Mutating a minibinder against ribosomal silencing factor RsfS

The target is ribosomal silencing factor RsfS from Spirochaetota.

Target sequence: MTDRLKVEEQEIVDISRECAQVLSEKKGLDIVIMDLRCVNSYLDYFLIATGNSRIHCRSMARDAEKFIHSKGLRQRNKPDYESGWIILDFNELIVHIFTHELREYYQLERLWGDATEITY

Starting binder: NLSEKEKKRLEKVKKLLSEAEKLVEKSGSPKMYKNFKQFLKLIKRAIEYGDYVSALDYAEILYDGIKESVQ

Predicted complex (target, then binder):
Amino acid sequence: MTDRLKVEEQEIVDISRECAQVLSEKKGLDIVIMDLRCVNSYLDYFLIATGNSRIHCRSMARDAEKFIHSKGLRQRNKPDYESGWIILDFNELIVHIFTHELREYYQLERLWGDATEITY
Amino acid sequence: NLSEKEKKRLEKVKKLLSEAEKLVEKSGSPKMYKNFKQFLKLIKRAIEYGDYVSALDYAEILYDGIKESVQ
């Protein structure tokens, strides 16, 4: 039981790291992976990135979705691809793609500021 | 004013928050309540901005997470 949970956990971490690289290659900025499991009862991992325009954010979101779908994770939501805050909900991993303005408005990282950052 | 789509989203957000709060209260967990308030703050900021799609997405994330935690 514990070994299976550890394997699934590491699989999500690996997917998150690889997705962060996909976003970096798409010229995404300020890319952060947060491990929320110790500080939040409902959430596991956030991947947060910034695009320089709504069109750039949409392009980043499409690439992230394509990558994560190829890893077999199911998406639970229908995102607003024209938004300055695109949310991709894959259950254990939630991807947030913001314009600069909305990243500063929401300050999502500060809400769970005691979460551990995962290096990629 | 709000479109019909926006009104429907806001109504669903309110329903999900109400159901989520009931489950959190039943849990008796201070940590779950703290986390609920963190979500509520975020959802309220989305509503304040006029972003009802994000508000609904987070209300659904919150509700699903709470249901999974109390099952």
């Amino acid at each position: 039981m514990t070994d299976r949970l550890k394997v699934e956990e590491q699989e999500i971490v690996d997917i998150s790291r690889e997705c962060a690289q996909v976003l970096s290659e798409k010229k995404g900025l300020d890319i952060v992976i947060m491990d929320l499991r110790c500080v939040n009862s409902y959430l596991d991992y956030f991947l947060i990135a910034t695009g320089n325009s709504r069109i750039h954010c949409r392009s980043m979101a499409r690439d992230a979705e394509k990558f994560i779908h190829s890893k077999g994770l199911r998406q639970r939501n229908k995102p607003d691809y024209e938004s300055g805050w695109i949310i991709l909900d894959f259950n254990e991993l939630i991807v947030h793609i913001f314009t600069h303005e909305l990243r500063e408005y929401y300050q999502l990282e500060r809400l769970w500021g005691d979460a551990t950052e995962i290096t990629y | 004013n709000l479109s019909e789509k926006e009104k429907k989203r806001l109504e669903k957000v309110k329903k999900l928050l109400s159901e989520a709060e009931k489950l959190v209260e039943k849990s008796g967990s201070p940590k779950m309540y703290k986390n609920f308030k963190q979500f509520l703050k975020l959802i309220k900021r989305a509503i304040e901005y006029g972003d009802y799609v994000s508000a609904l997405d987070y209300a659904e994330i919150l509700y699903d997470g709470i249901k999974e935690s109390v099952q």

All structures and binding changes described here are computed predictions, not laboratory measurements.

Candidate 1. F39L, in the binder's second helix, brings no real predicted change. Leucine meets the same target residues as phenylalanine, Y42, L43 and W112, so this hydrophobic patch does not appear to need an aromatic ring. The starting design remains the current lead.

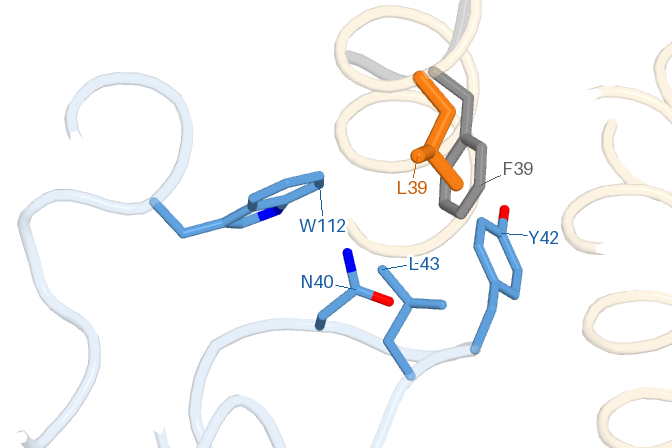
F39L beside target Y42, L43 and W112, with the old side chain in gray, the new one in orange and target residues in blue. In every panel, a dashed line is a polar contact in that particular model; the description keeps to bonds found in a majority of the models.

Candidate 2. N35D and Y49H, both in helix 2, give a predicted gain. D35 keeps the asparagine's hydrogen bonds to the backbone and side chain of target S41 but gives up the one to target V39, whose backbone now bonds to binder K31. A carboxylate plausibly suits the donors in this loop. H49 stays against target Y105 and loses touch with L102, while binder D51 gains a hydrogen bond to target Y106. Either mutation could be responsible, and both enter the current lead.

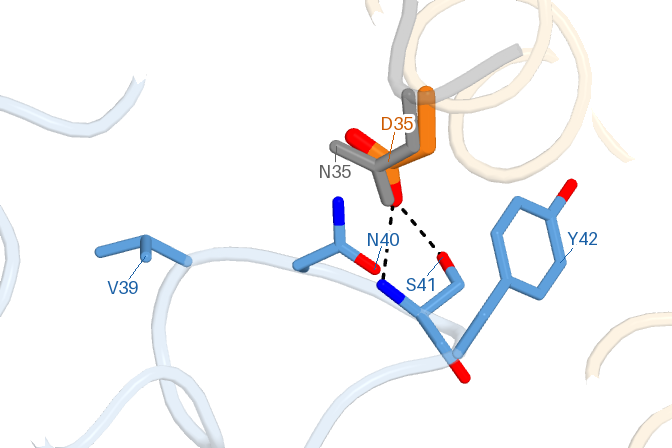
N35D at the target loop formed by V39, N40, S41 and Y42.

Candidate 3. With F39Y and I66V, the binder is expected to be much weaker, and it cannot be placed reliably on the target. In the current lead, F39 lies against target Y42, L43 and W112, and I66, in helix 3, also touches Y42. Burying a hydroxyl or shortening the isoleucine might upset that cluster, but the effects cannot be separated. Neither mutation is kept.

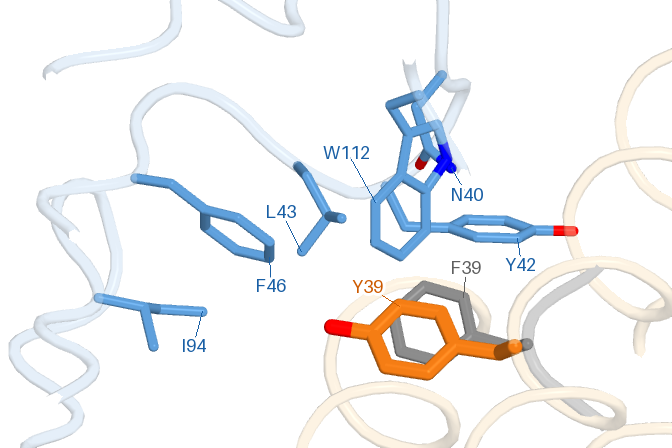
F39Y laid onto the earlier design's pose, near target Y42, L43 and W112.

Candidate 4. D35L causes a large predicted loss and is dropped. Leucine still touches target N40 and Y42 and reaches W112, but it cannot reproduce the aspartate's hydrogen bonds to S41. Binder K31 and M32 also lose their hydrogen bonds to this target loop. The likely lesson is that a polar residue at 35 anchors the surrounding network, and extra hydrophobic contact is a poor substitute.

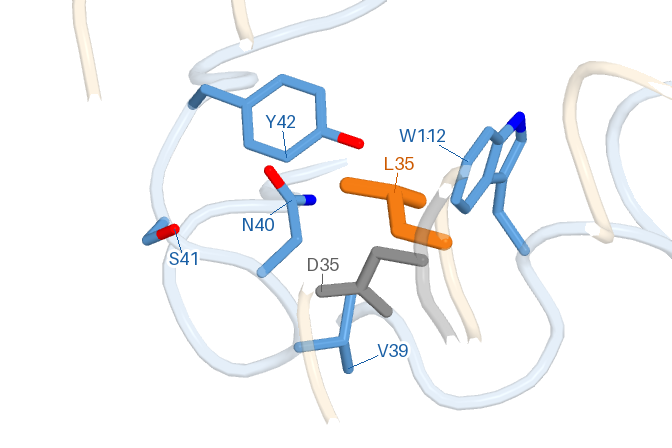
D35L among target N40, S41, Y42 and W112.

Candidate 5. L42K, in helix 2, is expected to make a far weaker binder, and no dependable binding arrangement emerges. The leucine sits in a pocket lined by target W85, Y106, L108 and L111. Lysine would put a charge among these largely nonpolar side chains, probably at a steep cost in lost hydration. L42 stays.

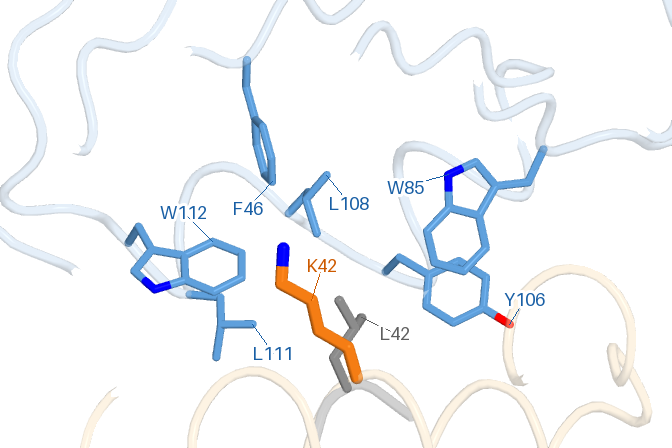
L42K laid onto the earlier design's pose, among target W85, Y106, L108 and L111.

Candidate 6. Combining D35L with L42I yields a large predicted loss. L35 again lacks the hydrogen bonds to target S41, and binder M32 loses contact with target Y42. I42 retains target W85, L108 and L111 but no longer reaches Y106. Since D35L does comparable damage alone, this says little about isoleucine at 42. Both mutations are discarded.

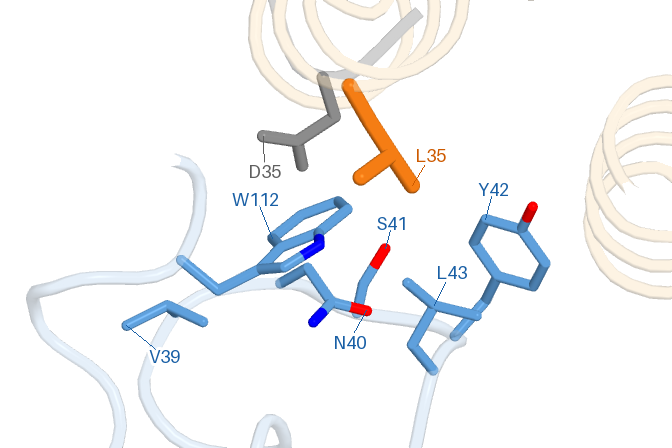
D35L beside target N40, S41, Y42 and L43.

Candidate 7. L62V, in helix 3, leaves predicted binding about level. The shorter valine loses the leucine's contact with target Y42. Elsewhere, the backbone of binder F36 gains a hydrogen bond to Y42 and binder D57 gains one to target N77, while binder Q38 loses its bond to target W112. The L62 contact looks dispensable, but the current lead is unchanged.

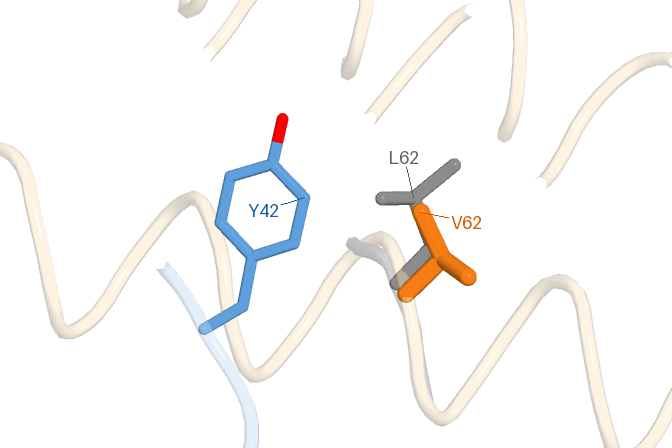
L62V near target Y42.

Candidate 8. M32K and S54P together produce a predicted gain. K32, in helix 2, preserves methionine's contact and backbone hydrogen bond with target Y42. P54 rests against target W85 without the serine's hydrogen bond to that residue's backbone, and binder D51 now lies against target Y106. Proline may stabilize the start of helix 3 while offering its ring to the tryptophan, although the contacts do not clearly explain the gain or assign it to either mutation. This becomes the current lead.

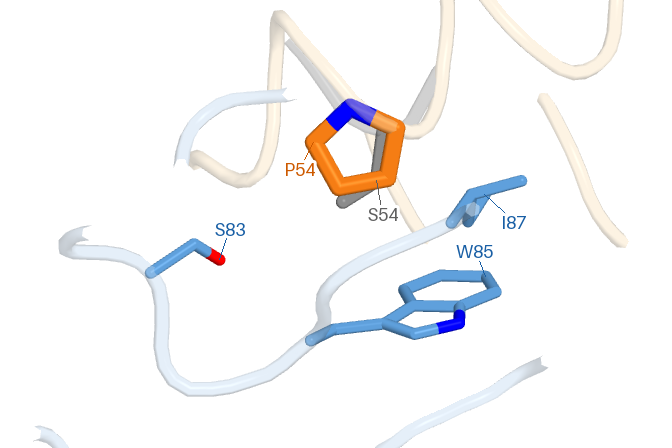
S54P beside target S83, W85 and I87.

Candidate 9. F36Y, in helix 2, is predicted to be neutral. Both rings only graze target Y42, and the added hydroxyl finds no target partner. Binder Q38 loses its close contact with target L111 at no evident cost. F36 is retained.

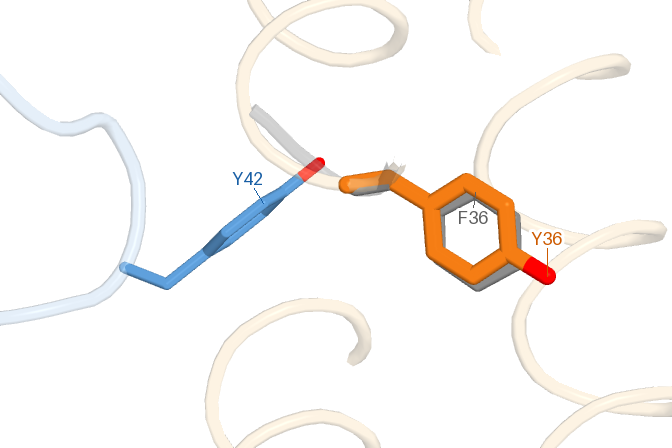
F36Y near target Y42.

Candidate 10. Predicted binding holds steady with P54N. Asparagine restores a hydrogen bond to the backbone of target W85 and touches both W85 and I87, while binder A46 and D51 stop nestling against target Y106. These changes may offset one another. Proline is evidently not the only acceptable residue here, but it stays in the current lead.

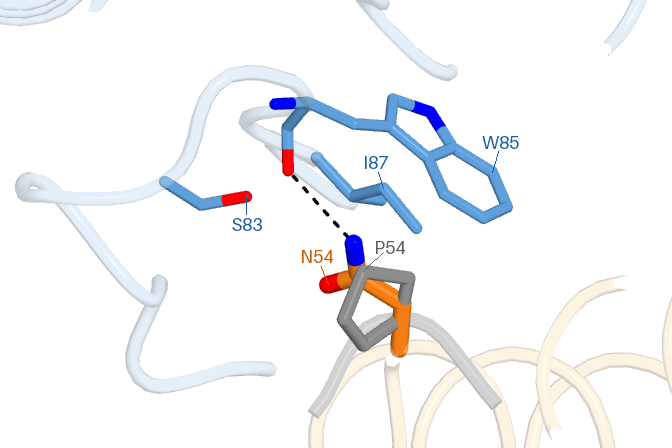
P54N against target W85 and I87.

Candidate 11. P54L leads to a large predicted loss and is not adopted. Like asparagine, leucine touches target W85 and I87, and binder D51 again loses its close fit with target Y106, so those changes alone do not explain the result. Leucine may be too bulky here, and it offers neither a hydrogen-bonding side chain nor proline's rigidity.

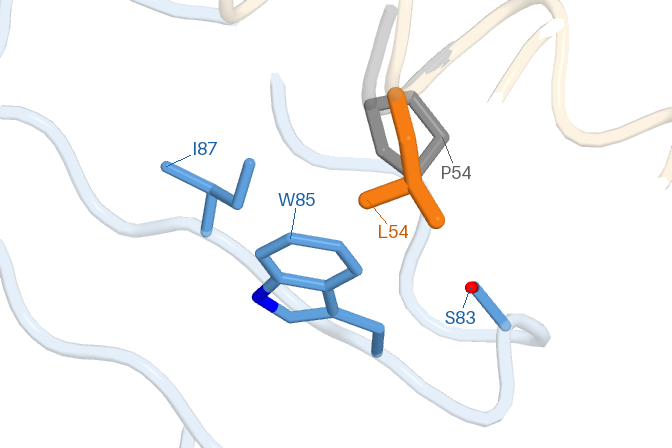
P54L against target W85 and I87.

Candidate 12. A46S and D64S make little predicted difference. S46, in helix 2, meets target Y106 much as alanine does. S64, in helix 3, gives up the aspartate's salt bridge and only brushes target R76. Unless the mutations compensate for each other, that ion pair contributes little. Neither is carried forward.

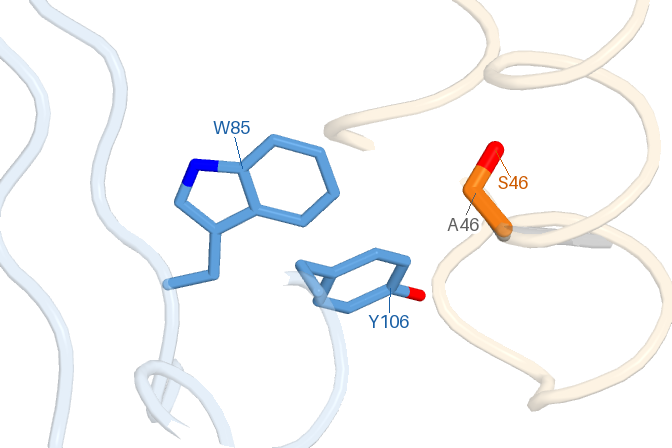
A46S near target W85 and Y106.

Candidate 13. Y58M, in helix 3, is expected to give a stronger binder. Methionine contacts the same target strand residues as tyrosine, W85, I87 and H96, while giving up the hydrogen bond to H96. A flexible, nonpolar side chain probably fits this mostly hydrophobic surface better than a rigid phenol. The gain belongs to this mutation alone, and M58 joins the current lead.

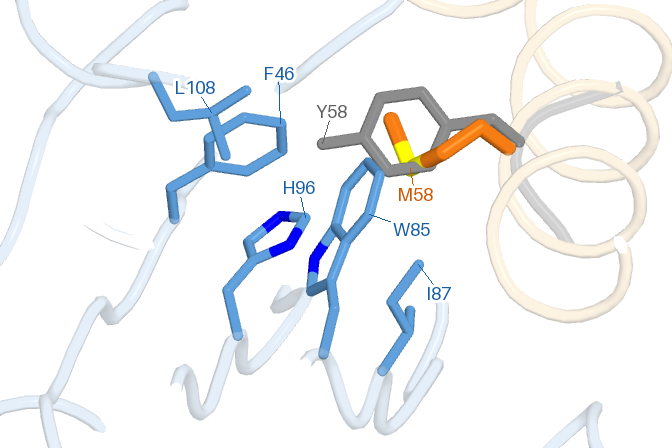
Y58M against target W85, I87 and H96.

Candidate 14. Y63F and E68K, both in helix 3, bring no appreciable predicted change. Position 63 has no persistent contact with the target as either residue. E68 only skims target R76 and N91, whereas K68 forms a hydrogen bond to N91. Charge reversal seems tolerated at this edge of the interface, and the current lead stands.

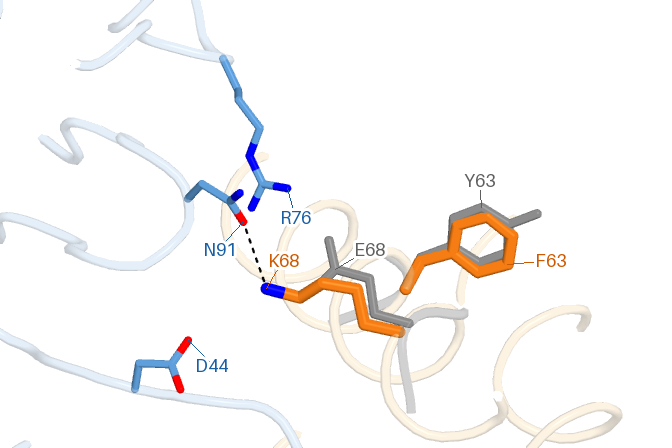
E68K and Y63F, shown with target D44, R76 and N91.

Candidate 15. D57I with E68K results in a large predicted loss, and the binder adopts a different pose. D57, in helix 3, forms a hydrogen bond to target N77 and touches I87; I57 instead meets W85. K68 ends up near the similarly positive target R110. Because E68K is tolerated in candidate 14, suspicion falls on D57I, though it is not tested alone. Both are dropped.

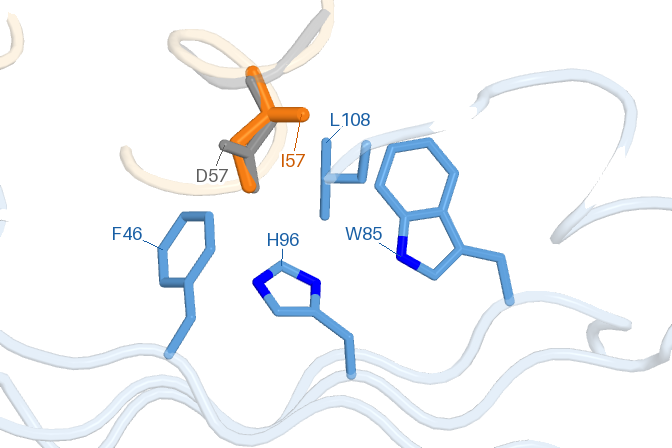
D57I with the old binder laid onto the new pose, near target F46, W85 and H96.

Candidate 16. G28K and R45A leave the binder about as strong as before in the prediction. Loop position 28 makes no lasting target contact either way. R45, in helix 2, lies along target Y105 and Y106 and hydrogen-bonds to their backbones, while alanine scarcely reaches them. Binder F39 regains contact with target W112. The arginine appears less important than its contacts suggest, but neither mutation is kept.

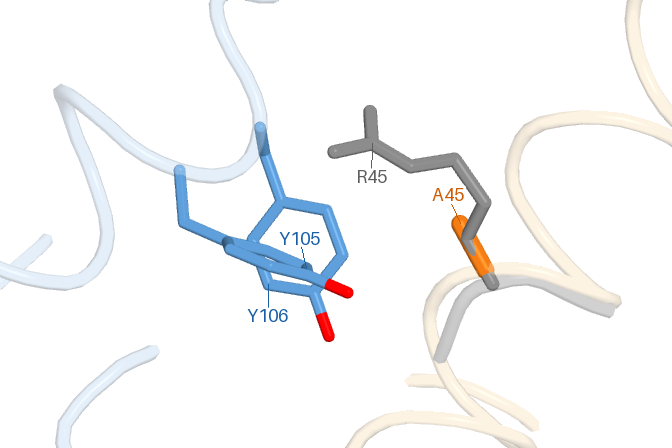
R45A beside target Y105 and Y106.

Candidate 17. The pair D57I and S69D is expected to bind far more weakly, again in an altered pose. I57 lies against target F46 and W85, without the aspartate's bond to N77. D69, near the end of helix 3, loses the serine's contact with target Y42. Seeing D57I in both displaced poses suggests that the aspartate helps position the binder, although S69D may contribute. The current lead is retained.

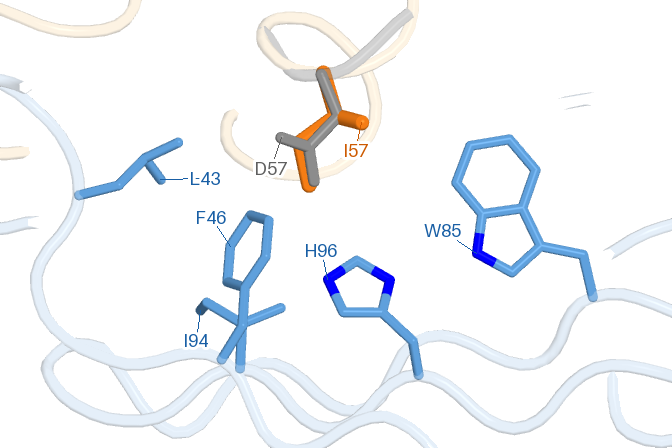
D57I with the old binder laid onto the new pose, near target L43, F46 and W85.

Candidate 18. A large predicted loss follows D51F and I61V. F51, in the loop between helices 2 and 3, touches target W85, L102 and Y106 but forfeits the aspartate's hydrogen bond to Y106. Binder H49 picks up a bond to that tyrosine, while binder A46 loses contact with it. V61 still meets target D89 and I94, with a smaller side chain. Crowding at 51 or a looser fit at 61 could be responsible, and neither mutation is kept.

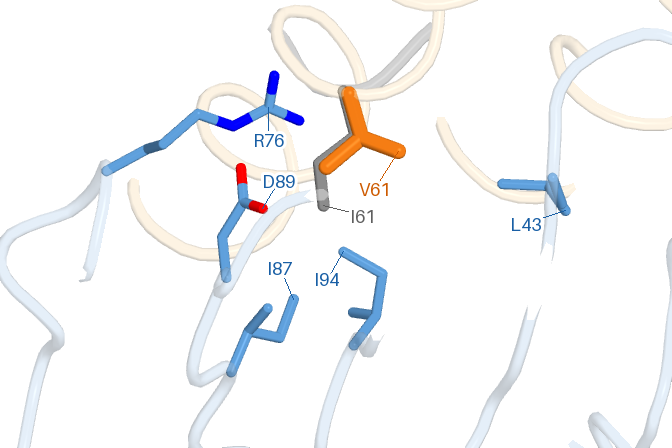
I61V near target I87, D89 and I94.

Candidate 19. K32Y and R45A amount to no clear predicted gain or loss. Y32 keeps the backbone hydrogen bond to target Y42, which needs no particular side chain, and adds contact with S41. Binder S69 gains a hydrogen bond to the target S41 backbone as binder K31 loses its bond to target V39. A45 again hardly reaches target Y105 and Y106, reinforcing the view that arginine is optional. The current lead does not change.

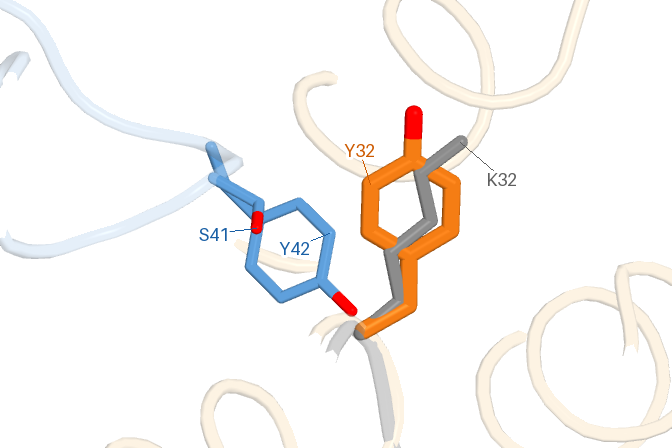
K32Y beside target S41 and Y42.

The best design overall is candidate 13, carrying M32K, N35D, Y49H, S54P and Y58M. It shows a large predicted gain over the starting binder, and its interface is modelled with confidence.

Final binder: NLSEKEKKRLEKVKKLLSEAEKLVEKSGSPKKYKDFKQFLKLIKRAIEHGDYVPALDMAEILYDGIKESVQ

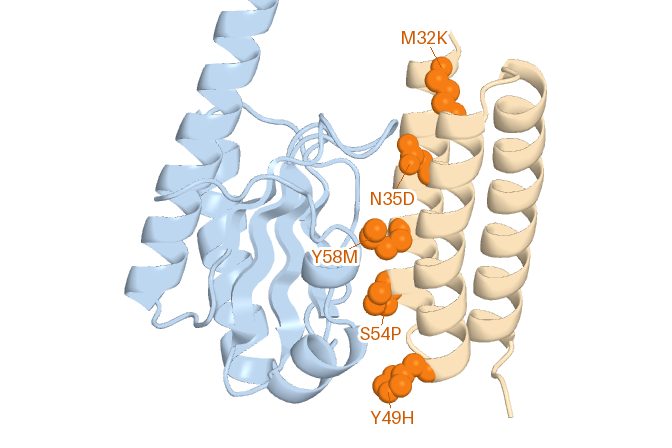
The final complex, with the target in pale blue, the binder in pale orange and side chains that differ from the start as orange spheres.

The predictions favor a hydrophobic center held in place by polar contacts. Binder position 42 suits leucine, in the pocket of target W85, Y106, L108 and L111, and position 58 prefers methionine to tyrosine against target W85, I87 and H96. Position 39 accepts phenylalanine or leucine near target L43. Position 35 favors a small polar residue, aspartate in the best design, that can hydrogen-bond to target S41. At 54, proline or asparagine works beside target W85. Aspartates at binder 51 and 57, bonded to target Y106 and N77, are worth preserving, as are I61 and I66, although that evidence comes only from paired mutations. Binder positions 32, 36, 45, 46 and 62 to 64 appear more forgiving.

The predictions argue most clearly against lysine at 42 and leucine at 35 or 54, and less directly against tyrosine at 39, phenylalanine at 51 and isoleucine at 57. Trading a polar anchor for more hydrophobic contact repeatedly accompanies a large predicted loss on this target.